Designing a minibinder against mouse C9orf72

The target is the uDENN domain of the mouse guanine nucleotide exchange factor C9orf72 homolog.

Target sequence: SPLLAATFAYWDNILGPRVRHIWAPKTDQVLLSDGEITFLANHTLNGEILRNAESGAIDVKFFVLSEKGVIIVSLIFDGNWNGDRSTYGLSIILPQTELSFYLPLHRVCVDRLTHIIRKGRIWMHKERQENVQKIVLEGTERMEDQGQSIIPMLTGEVIPVMELLASMKSHS

Starting binder: MTFEEAVEKLREFAESIEEPRIRIEVEAEIKNGKKIIVIYIYYVDNPEVERIMHGYILEIVKILGKPDAEIVFHRRPENN

In silico complex, binder last:
Amino acid sequence: SPLLAATFAYWDNILGPRVRHIWAPKTDQVLLSDGEITFLANHTLNGEILRNAESGAIDVKFFVLSEKGVIIVSLIFDGNWNGDRSTYGLSIILPQTELSFYLPLHRVCVDRLTHIIRKGRIWMHKERQENVQKIVLEGTERMEDQGQSIIPMLTGEVIPVMELLASMKSHS
Amino acid sequence: MTFEEAVEKLREFAESIEEPRIRIEVEAEIKNGKKIIVIYIYYVDNPEVERIMHGYILEIVKILGKPDAEIVFHRRPENN
Repeated sequence: SPLLAATFAYWDNILGPRVRHIWAPKTDQVLLSDGEITFLANHTLNGEILRNAESGAIDVKFFVLSEKGVIIVSLIFDGNWNGDRSTYGLSIILPQTELSFYLPLHRVCVDRLTHIIRKGRIWMHKERQENVQKIVLEGTERMEDQGQSIIPMLTGEVIPVMELLASMKSHS
Repeated sequence: MTFEEAVEKLREFAESIEEPRIRIEVEAEIKNGKKIIVIYIYYVDNPEVERIMHGYILEIVKILGKPDAEIVFHRRPENN
């Protein structure tokens, strides 16, 4: 696989950037530690990018971190996917040596990841409506009731993108 | 190479571009002690221009090697 990892990260109001989930390719080689992946994901969320962006926008960032030998493609967006309004990042991380393989595929990858985010927004909207109805029926003492995790939904969409890239590398 | 050398080389590269359908702007930032170079690529959105832009990205990464800075690319397609 040409990917080192895919990540889902968010800005925690107390702890700052946090990695919520890491998708790793199926390989025996561990090319990046969890700490390195966390550093890279945190980097994609630094700053005030979406604080100045139009509501609903998805910002696409393309990082080249030569010291680490990686490139990171990050889709940064606003949402309420963790209970509070926050900035989120859905990213893929590749070795810098894969840059020439990746560039022609950039538009397809961004389109696929954008679609995942849009599906996630629809999924979260439905979950939030169900939570509000449940809270109303059960009273205010249950204001911390939480819906199902979005991670299984995201996994079902992210893994096929990772597999597509691996397939394209094999036939290139 | 140093942050300042990297910024200078990138601005020289941006000024050297002969493709009229692509424009590159370089911004240098130091934020919270971190040195960041932001590269905006404005381009006419069609496949031929995109391939040329990809070549420029590859050349930029090759020229810089391991700069003392983080590099962020922003692609800005334009209708012209």

All structures and binding outcomes here are computed, not measured.

Round 1 applies p.Lys34Leu + p.Leu58Tyr + p.Val61Phe + p.Arg75Tyr to the starting binder, our first reference. Lys34 grazes target His43 and Asn46, Leu58 and Val61 share target Leu99, and Arg75 meets target His106. Predicted binding is greatly reduced, so the edits are dropped. No reliable pose emerges; three new rings may overcrowd the interface.

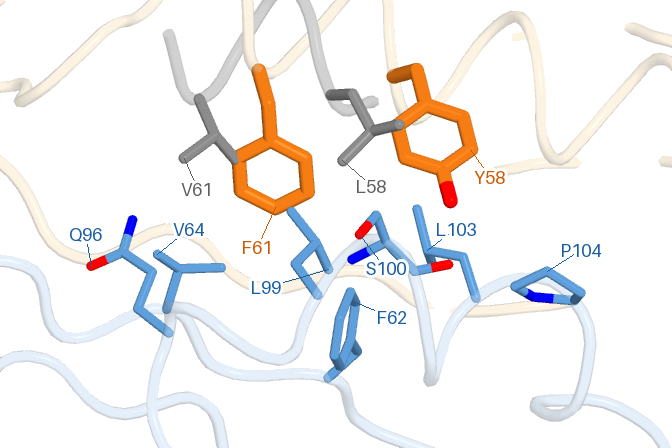
p.Leu58Tyr + p.Val61Phe near target Leu99 and Leu103, with old side chains gray, new ones orange and target residues blue. Dashes in these pictures mark polar contacts in a single prediction; a bond that most other predictions lack is treated as absent in the text.

Round 2 tries p.Asp45Arg + p.His54Tyr + p.Ile57Glu + p.Phe73Leu. Binder Asp45 forms a salt bridge with target Arg107, His54 and Ile57 cover target Leu103, and Phe73 pairs with target Phe62. The design scores far below the reference and cannot be placed reliably. Charge repulsion at binder position 45 and a buried charge at 57 are plausible causes.

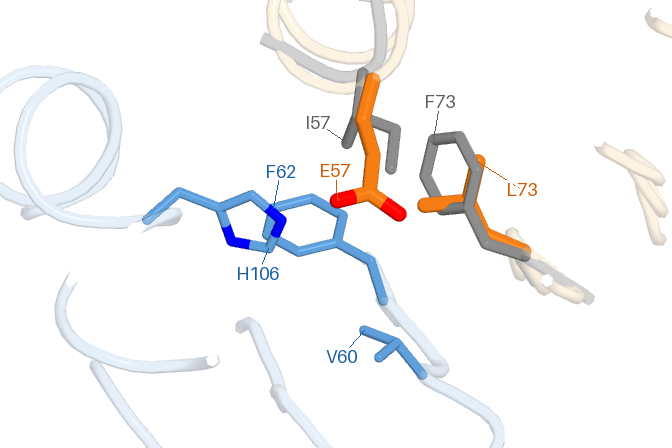
p.Phe73Leu + p.Ile57Glu with target Val60, Phe62 and His106, the old binder overlaid on the new pose.

Round 3 makes p.His54Arg + p.Leu58Asn + p.Glu70Tyr + p.Arg75His. His54 and Leu58, on binder helix 2, touch target Leu103; on strand 3, Glu70 hydrogen-bonds to target His43 and Arg75 meets target His106. Computed binding falls steeply. The pose is uncertain, perhaps because polar replacements suit the target's leucine patch poorly.

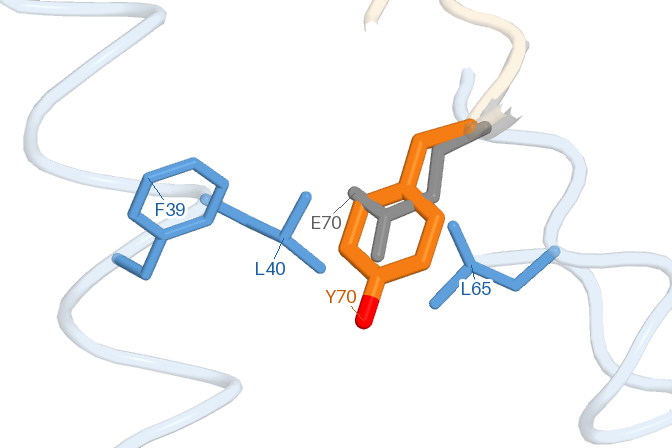
p.Glu70Tyr with target Phe39, Leu40 and Leu65, the old binder overlaid on the new pose.

Round 4 tests p.Pro47Glu + p.Lys66Gly. Binder Pro47 has no lasting contact, and loop residue Lys66 rests on target Ser66. Predicted binding is greatly improved, and this becomes the reference. Gly66 only brushes the target, but the pose shifts: binder Pro67 hydrogen-bonds through its backbone to target Ser66, and Asp68 meets target Leu65. Glycine's flexibility may let the loop settle, though neither edit is tested alone.

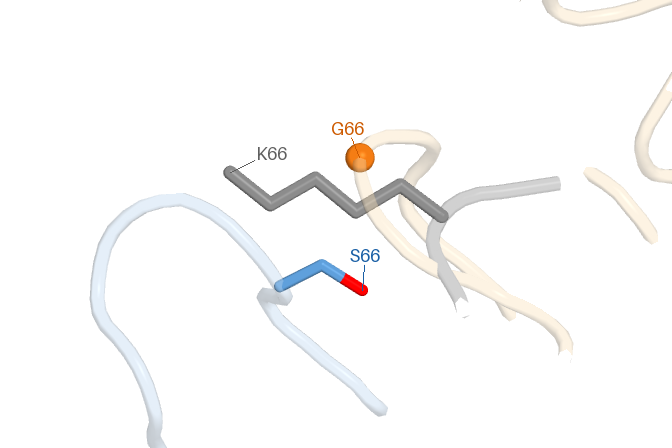
p.Lys66Gly beside target Ser66.

Round 5 introduces p.Met53Arg + p.Val61Phe in helix 2, where Met53 has no steady partner and Val61 touches target Leu99. The pair is expected to hurt and is dropped. Phe61 reaches target Phe62, Val64, Ile71, Gln96 and Leu99, broader packing that does not explain the decline.

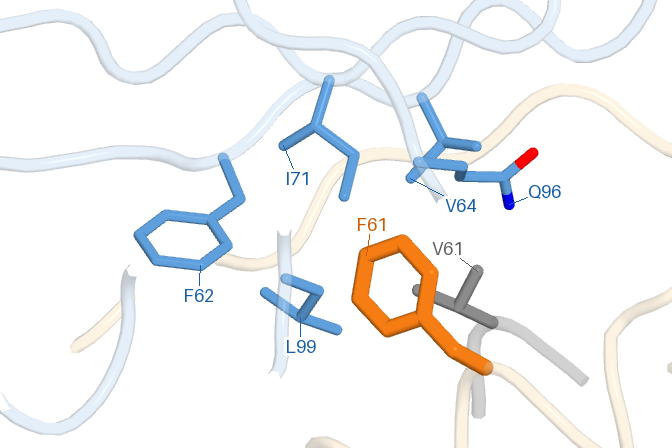
p.Val61Phe among target Phe62, Val64, Ile71 and Leu99.

Round 6 combines p.Val61Phe + p.Pro67Phe, whose old residues touch target Leu99 and Ser66 respectively. Computed binding goes up, and both edits join the reference. Binder Phe67 keeps the backbone bond, while Phe61 spans target Val64, Ile71 and Leu99, plausibly filling a hydrophobic pocket. Binder Phe73 now pairs with target Val60, and Arg75 bridges to target Asp111. The contrast with round 5 suggests that the accompanying edit matters.

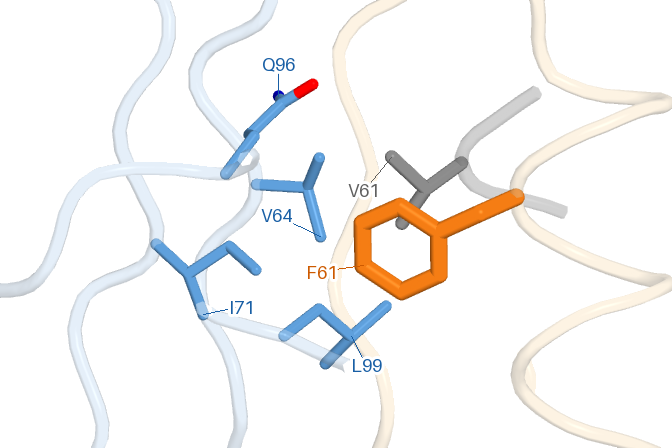
p.Val61Phe among target Val64, Ile71, Gln96 and Leu99.

Round 7 tries p.Asp45Glu + p.His54Met, changing the partners of target Arg107 and Leu103. Predicted binding is essentially unchanged, so the reference stays. Glu45 keeps the salt bridge, and Met54 loses a hydrogen bond but covers target Leu103 and Pro104, which may compensate. The bridge to target Asp111 also disappears.

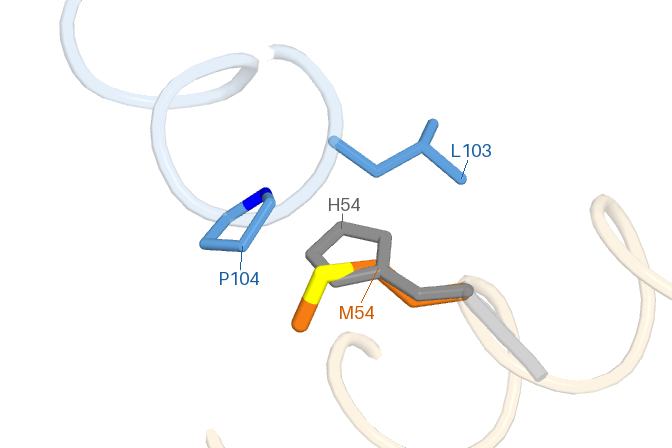
p.His54Met beside target Leu103 and Pro104.

Round 8 makes p.Asn32His + p.Asn46Asp + p.His54Trp + p.Phe67Gln. The asparagines graze the target, while His54 and Phe67 hydrogen-bond to target Leu103 and Ser66. The design scores below the reference. Both bonds survive and His32 reaches target His43, but lost contacts with target Leu65, Lys61 and Asp111 may outweigh that gain.

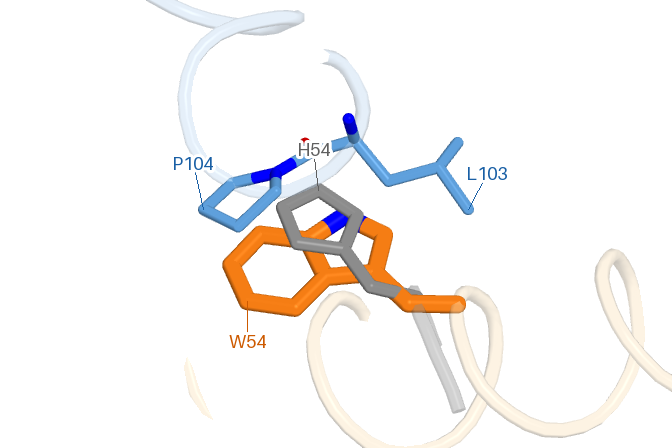
p.His54Trp beside target Leu103 and Pro104.

Round 9 tests p.Asp45Gln + p.Asn46Tyr + p.His54Ile + p.Phe73Leu. The first two sites face target Arg107, His54 meets target Leu103, and Phe73 covers target Val60 through Phe62. These edits are predicted to weaken binding. Neutral Gln45 gives up the salt bridge and the smaller Leu73 loses target Lys61; either could contribute.

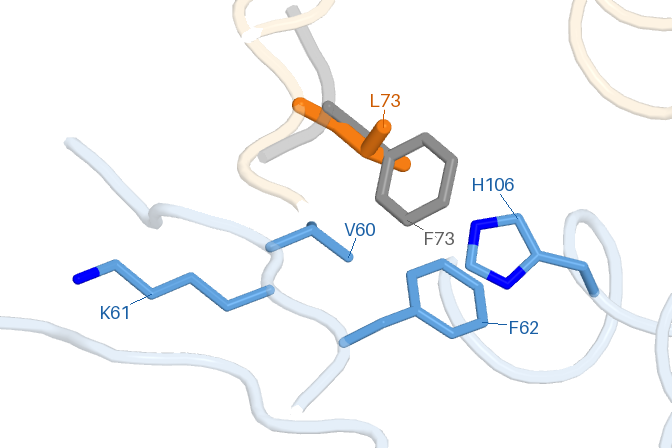
p.Phe73Leu with target Val60, Lys61, Phe62 and His106.

Round 10 introduces p.Asn32Tyr + p.Leu58Met + p.Ala69Phe + p.Phe73Ser. Asn32 grazes target Asn46, Leu58 spans target Leu99 and Leu103, and Ala69 and Phe73 pair with the target strand. Computed binding drops sharply. Ser73 keeps only its backbone bond, Met58 leaves target Leu99, and the shifted pose loses its bridges to target Arg107. Backbone pairing alone seems insufficient.

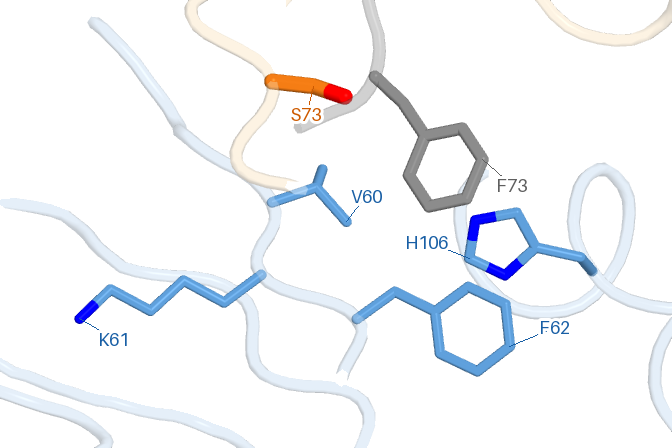
p.Phe73Ser with target Val60, Lys61, Phe62 and His106.

Round 11 applies p.Ala6Leu + p.Glu50Asp. Ala6, in helix 1, lacks a steady target contact, while Glu50 bridges to target Arg107. The design scores about level with the reference and is not kept. The shorter Asp50 still touches that arginine, and binder Glu47 takes over the bridge, probably offsetting the loss.

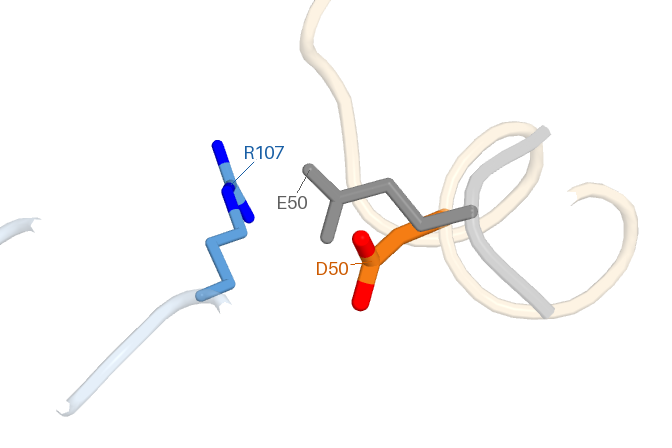
p.Glu50Asp beside target Arg107.

Round 12 combines p.Lys35Glu + p.Glu50Asp + p.His54Gln + p.Arg76Gln. Only Glu50 and His54 have steady partners, target Arg107 and Leu103. The set is expected to help slightly and becomes the reference. Asp50 and Gln54 keep packing but lose their polar bonds, while binder Phe73 gains target His106. The contacts offer no clear explanation for this small gain.

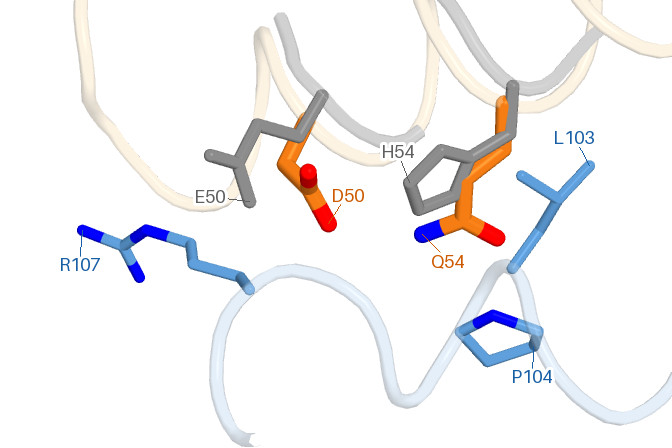
p.His54Gln + p.Glu50Asp with target Leu103, Pro104 and Arg107.

Round 13 tries p.Lys34Arg + p.Gln54His. Lys34 has no regular partner, and Gln54 lies on target Leu103 and Pro104. Computed binding holds about steady, and the reference stays. His54 regains the hydrogen bond to the target Leu103 backbone, which apparently adds little.

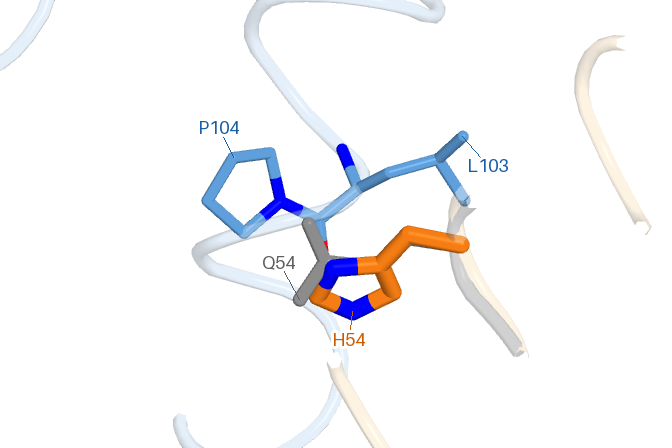
p.Gln54His beside target Leu103 and Pro104.

Round 14 makes p.Ile52Lys + p.Gln54His in helix 2, where only Gln54 of the pair holds the target, at Leu103 and Pro104. Predicted binding is about unchanged, and neither edit is kept. The histidine bond returns, and Lys52 makes no lasting contact, which may be why it is tolerated.

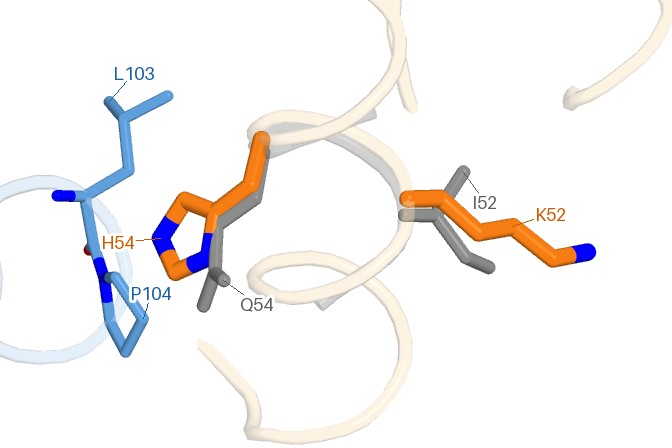
p.Gln54His + p.Ile52Lys with target Leu103 and Pro104.

Round 15 tests p.Gln54Leu + p.Asp68Leu + p.Ile71Lys + p.Phe73Leu. Gln54 sits on the target helix, Asp68 holds target Leu65 and Ser66, and binder Ile71 and Phe73 pair with target Phe62 and Val60. The design scores far below the reference. It docks differently, with Leu68 against target Ile71, Gln96 and Leu99, Lys71 on target Ser66, and Leu73 disengaged. Lost strand pairing is a likely cause.

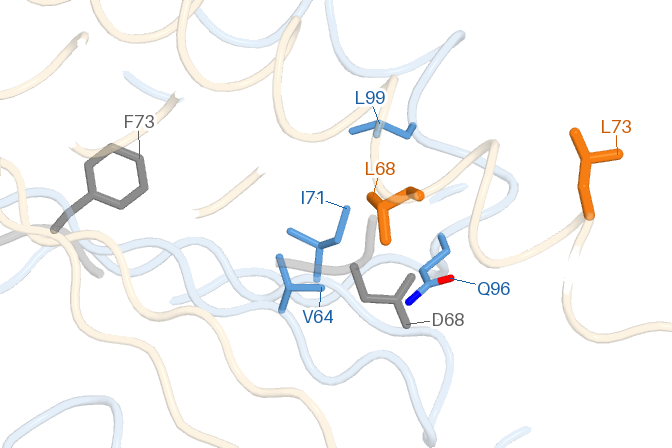
p.Asp68Leu + p.Phe73Leu with target Val64, Ile71, Gln96 and Leu99, the old binder overlaid on the new pose.

Round 16 introduces p.Asn46Trp + p.Glu47Tyr + p.Gln54Tyr + p.Ile71Glu. The first two sites graze target Arg107, Gln54 covers target Leu103, and binder Ile71 lies on target Phe62. Predicted binding is reduced. Trp46 and Tyr47 press against target Arg107, which loses its bridge to binder Asp45. That loss may be costly, as may placing charged Glu71 against a hydrophobic ring.

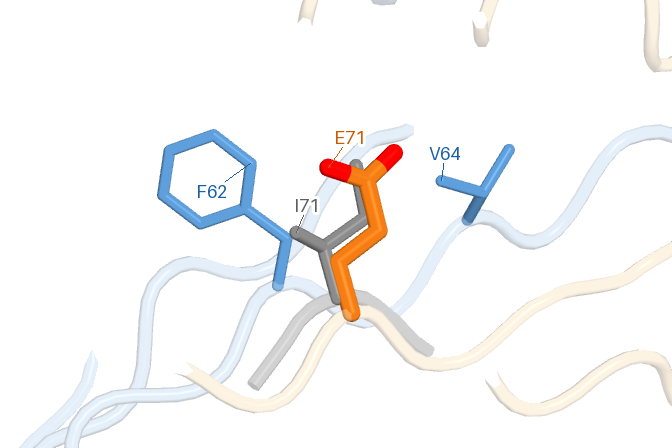
p.Ile71Glu beside target Phe62 and Val64.

Round 17 applies p.Lys31His + p.Lys34His + p.Glu47Tyr + p.Glu70Trp. Lys31 and Glu47 skim the target, Lys34 has no steady partner, and Glu70 rests on target Phe63. Computed binding goes down. His31 and Trp70 gain target His43, and Tyr47 meets target Arg107, but binder Asp50, Gln54 and Asp68 lose contacts, apparently a poor exchange.

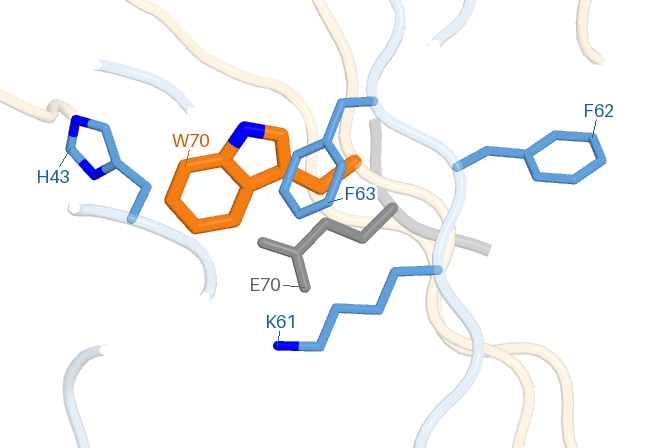
p.Glu70Trp with target His43, Lys61, Phe62 and Phe63.

Round 18 combines p.Asp50Tyr + p.Gln54Trp + p.Val72Glu + p.Phe73Tyr. The old residues touch target Arg107, Leu103, Lys61 and Phe62 respectively, among others. The set is expected to hurt. Most of their contacts persist, but Tyr73 misses target His106 and the bridge to target Asp111 breaks, suggesting that the larger side chains disturb the fit.

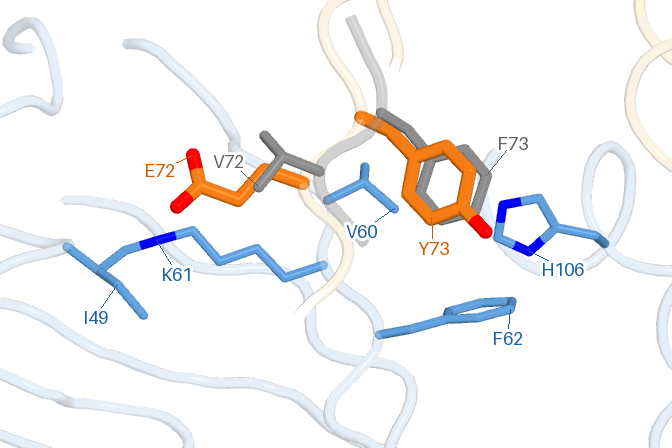
p.Phe73Tyr + p.Val72Glu with target Val60, Lys61, Phe62 and His106.

Round 19 tries p.Glu47Pro + p.Gln54His, restoring starting residues where Glu47 grazes target Arg107 and Gln54 covers target Leu103 and Pro104. The design scores about even with the reference, which stays. Pro47 likewise grazes the arginine, and His54 recovers its hydrogen bond. Tolerance of proline suggests that round 4 owes more to Gly66.

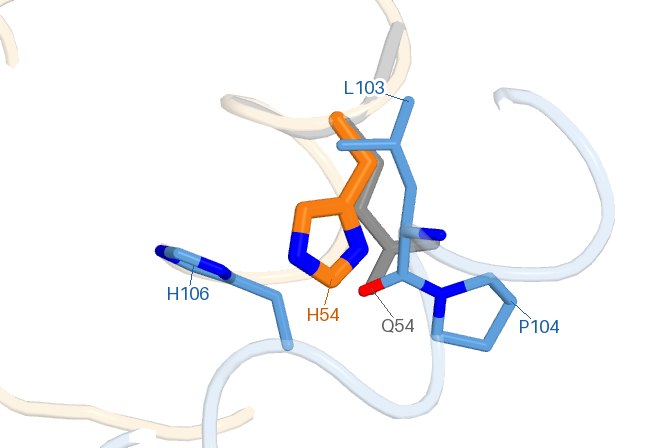
p.Gln54His with target Leu103, Pro104 and His106.

The best design comes from round 12 and scores far above the start, with a confidently predicted interface. It carries p.Lys35Glu + p.Pro47Glu + p.Glu50Asp + p.His54Gln + p.Val61Phe + p.Lys66Gly + p.Pro67Phe + p.Arg76Gln.

Final binder: MTFEEAVEKLREFAESIEEPRIRIEVEAEIKNGKEIIVIYIYYVDNEEVDRIMQGYILEIFKILGGFDAEIVFHRQPENN

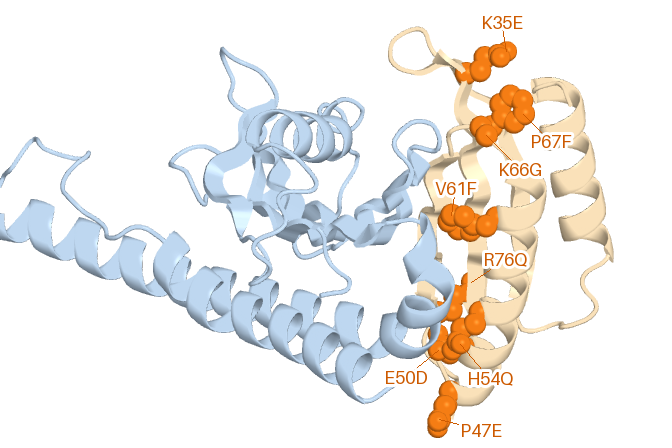
The final complex, with the target pale blue, the binder pale orange and side chains that differ from the start as orange spheres.

The predictions favor a binder that pairs with the target's strand while covering its neighboring helix. Binder Ala69, Ile71 and Phe73 make backbone bonds to target Val64, Phe62 and Val60, following a loop that seems to benefit from glycine at 66. Hydrophobic Ile57, Leu58 and Phe61 on the binder cover the patch around target Leu99 and Leu103. An acid at binder position 45 complements target Arg107, whereas the bridge from Arg75 to target Asp111 appears less essential. Binder position 54 accepts histidine, glutamine or methionine.

On the binder, the predictions disfavor replacing Phe73 or Leu58, putting charge at 57 or 71, removing the acid at 45, and placing tryptophan or tyrosine at 54. Each warning rests on edits made in combination, so the cost of any single one remains an inference.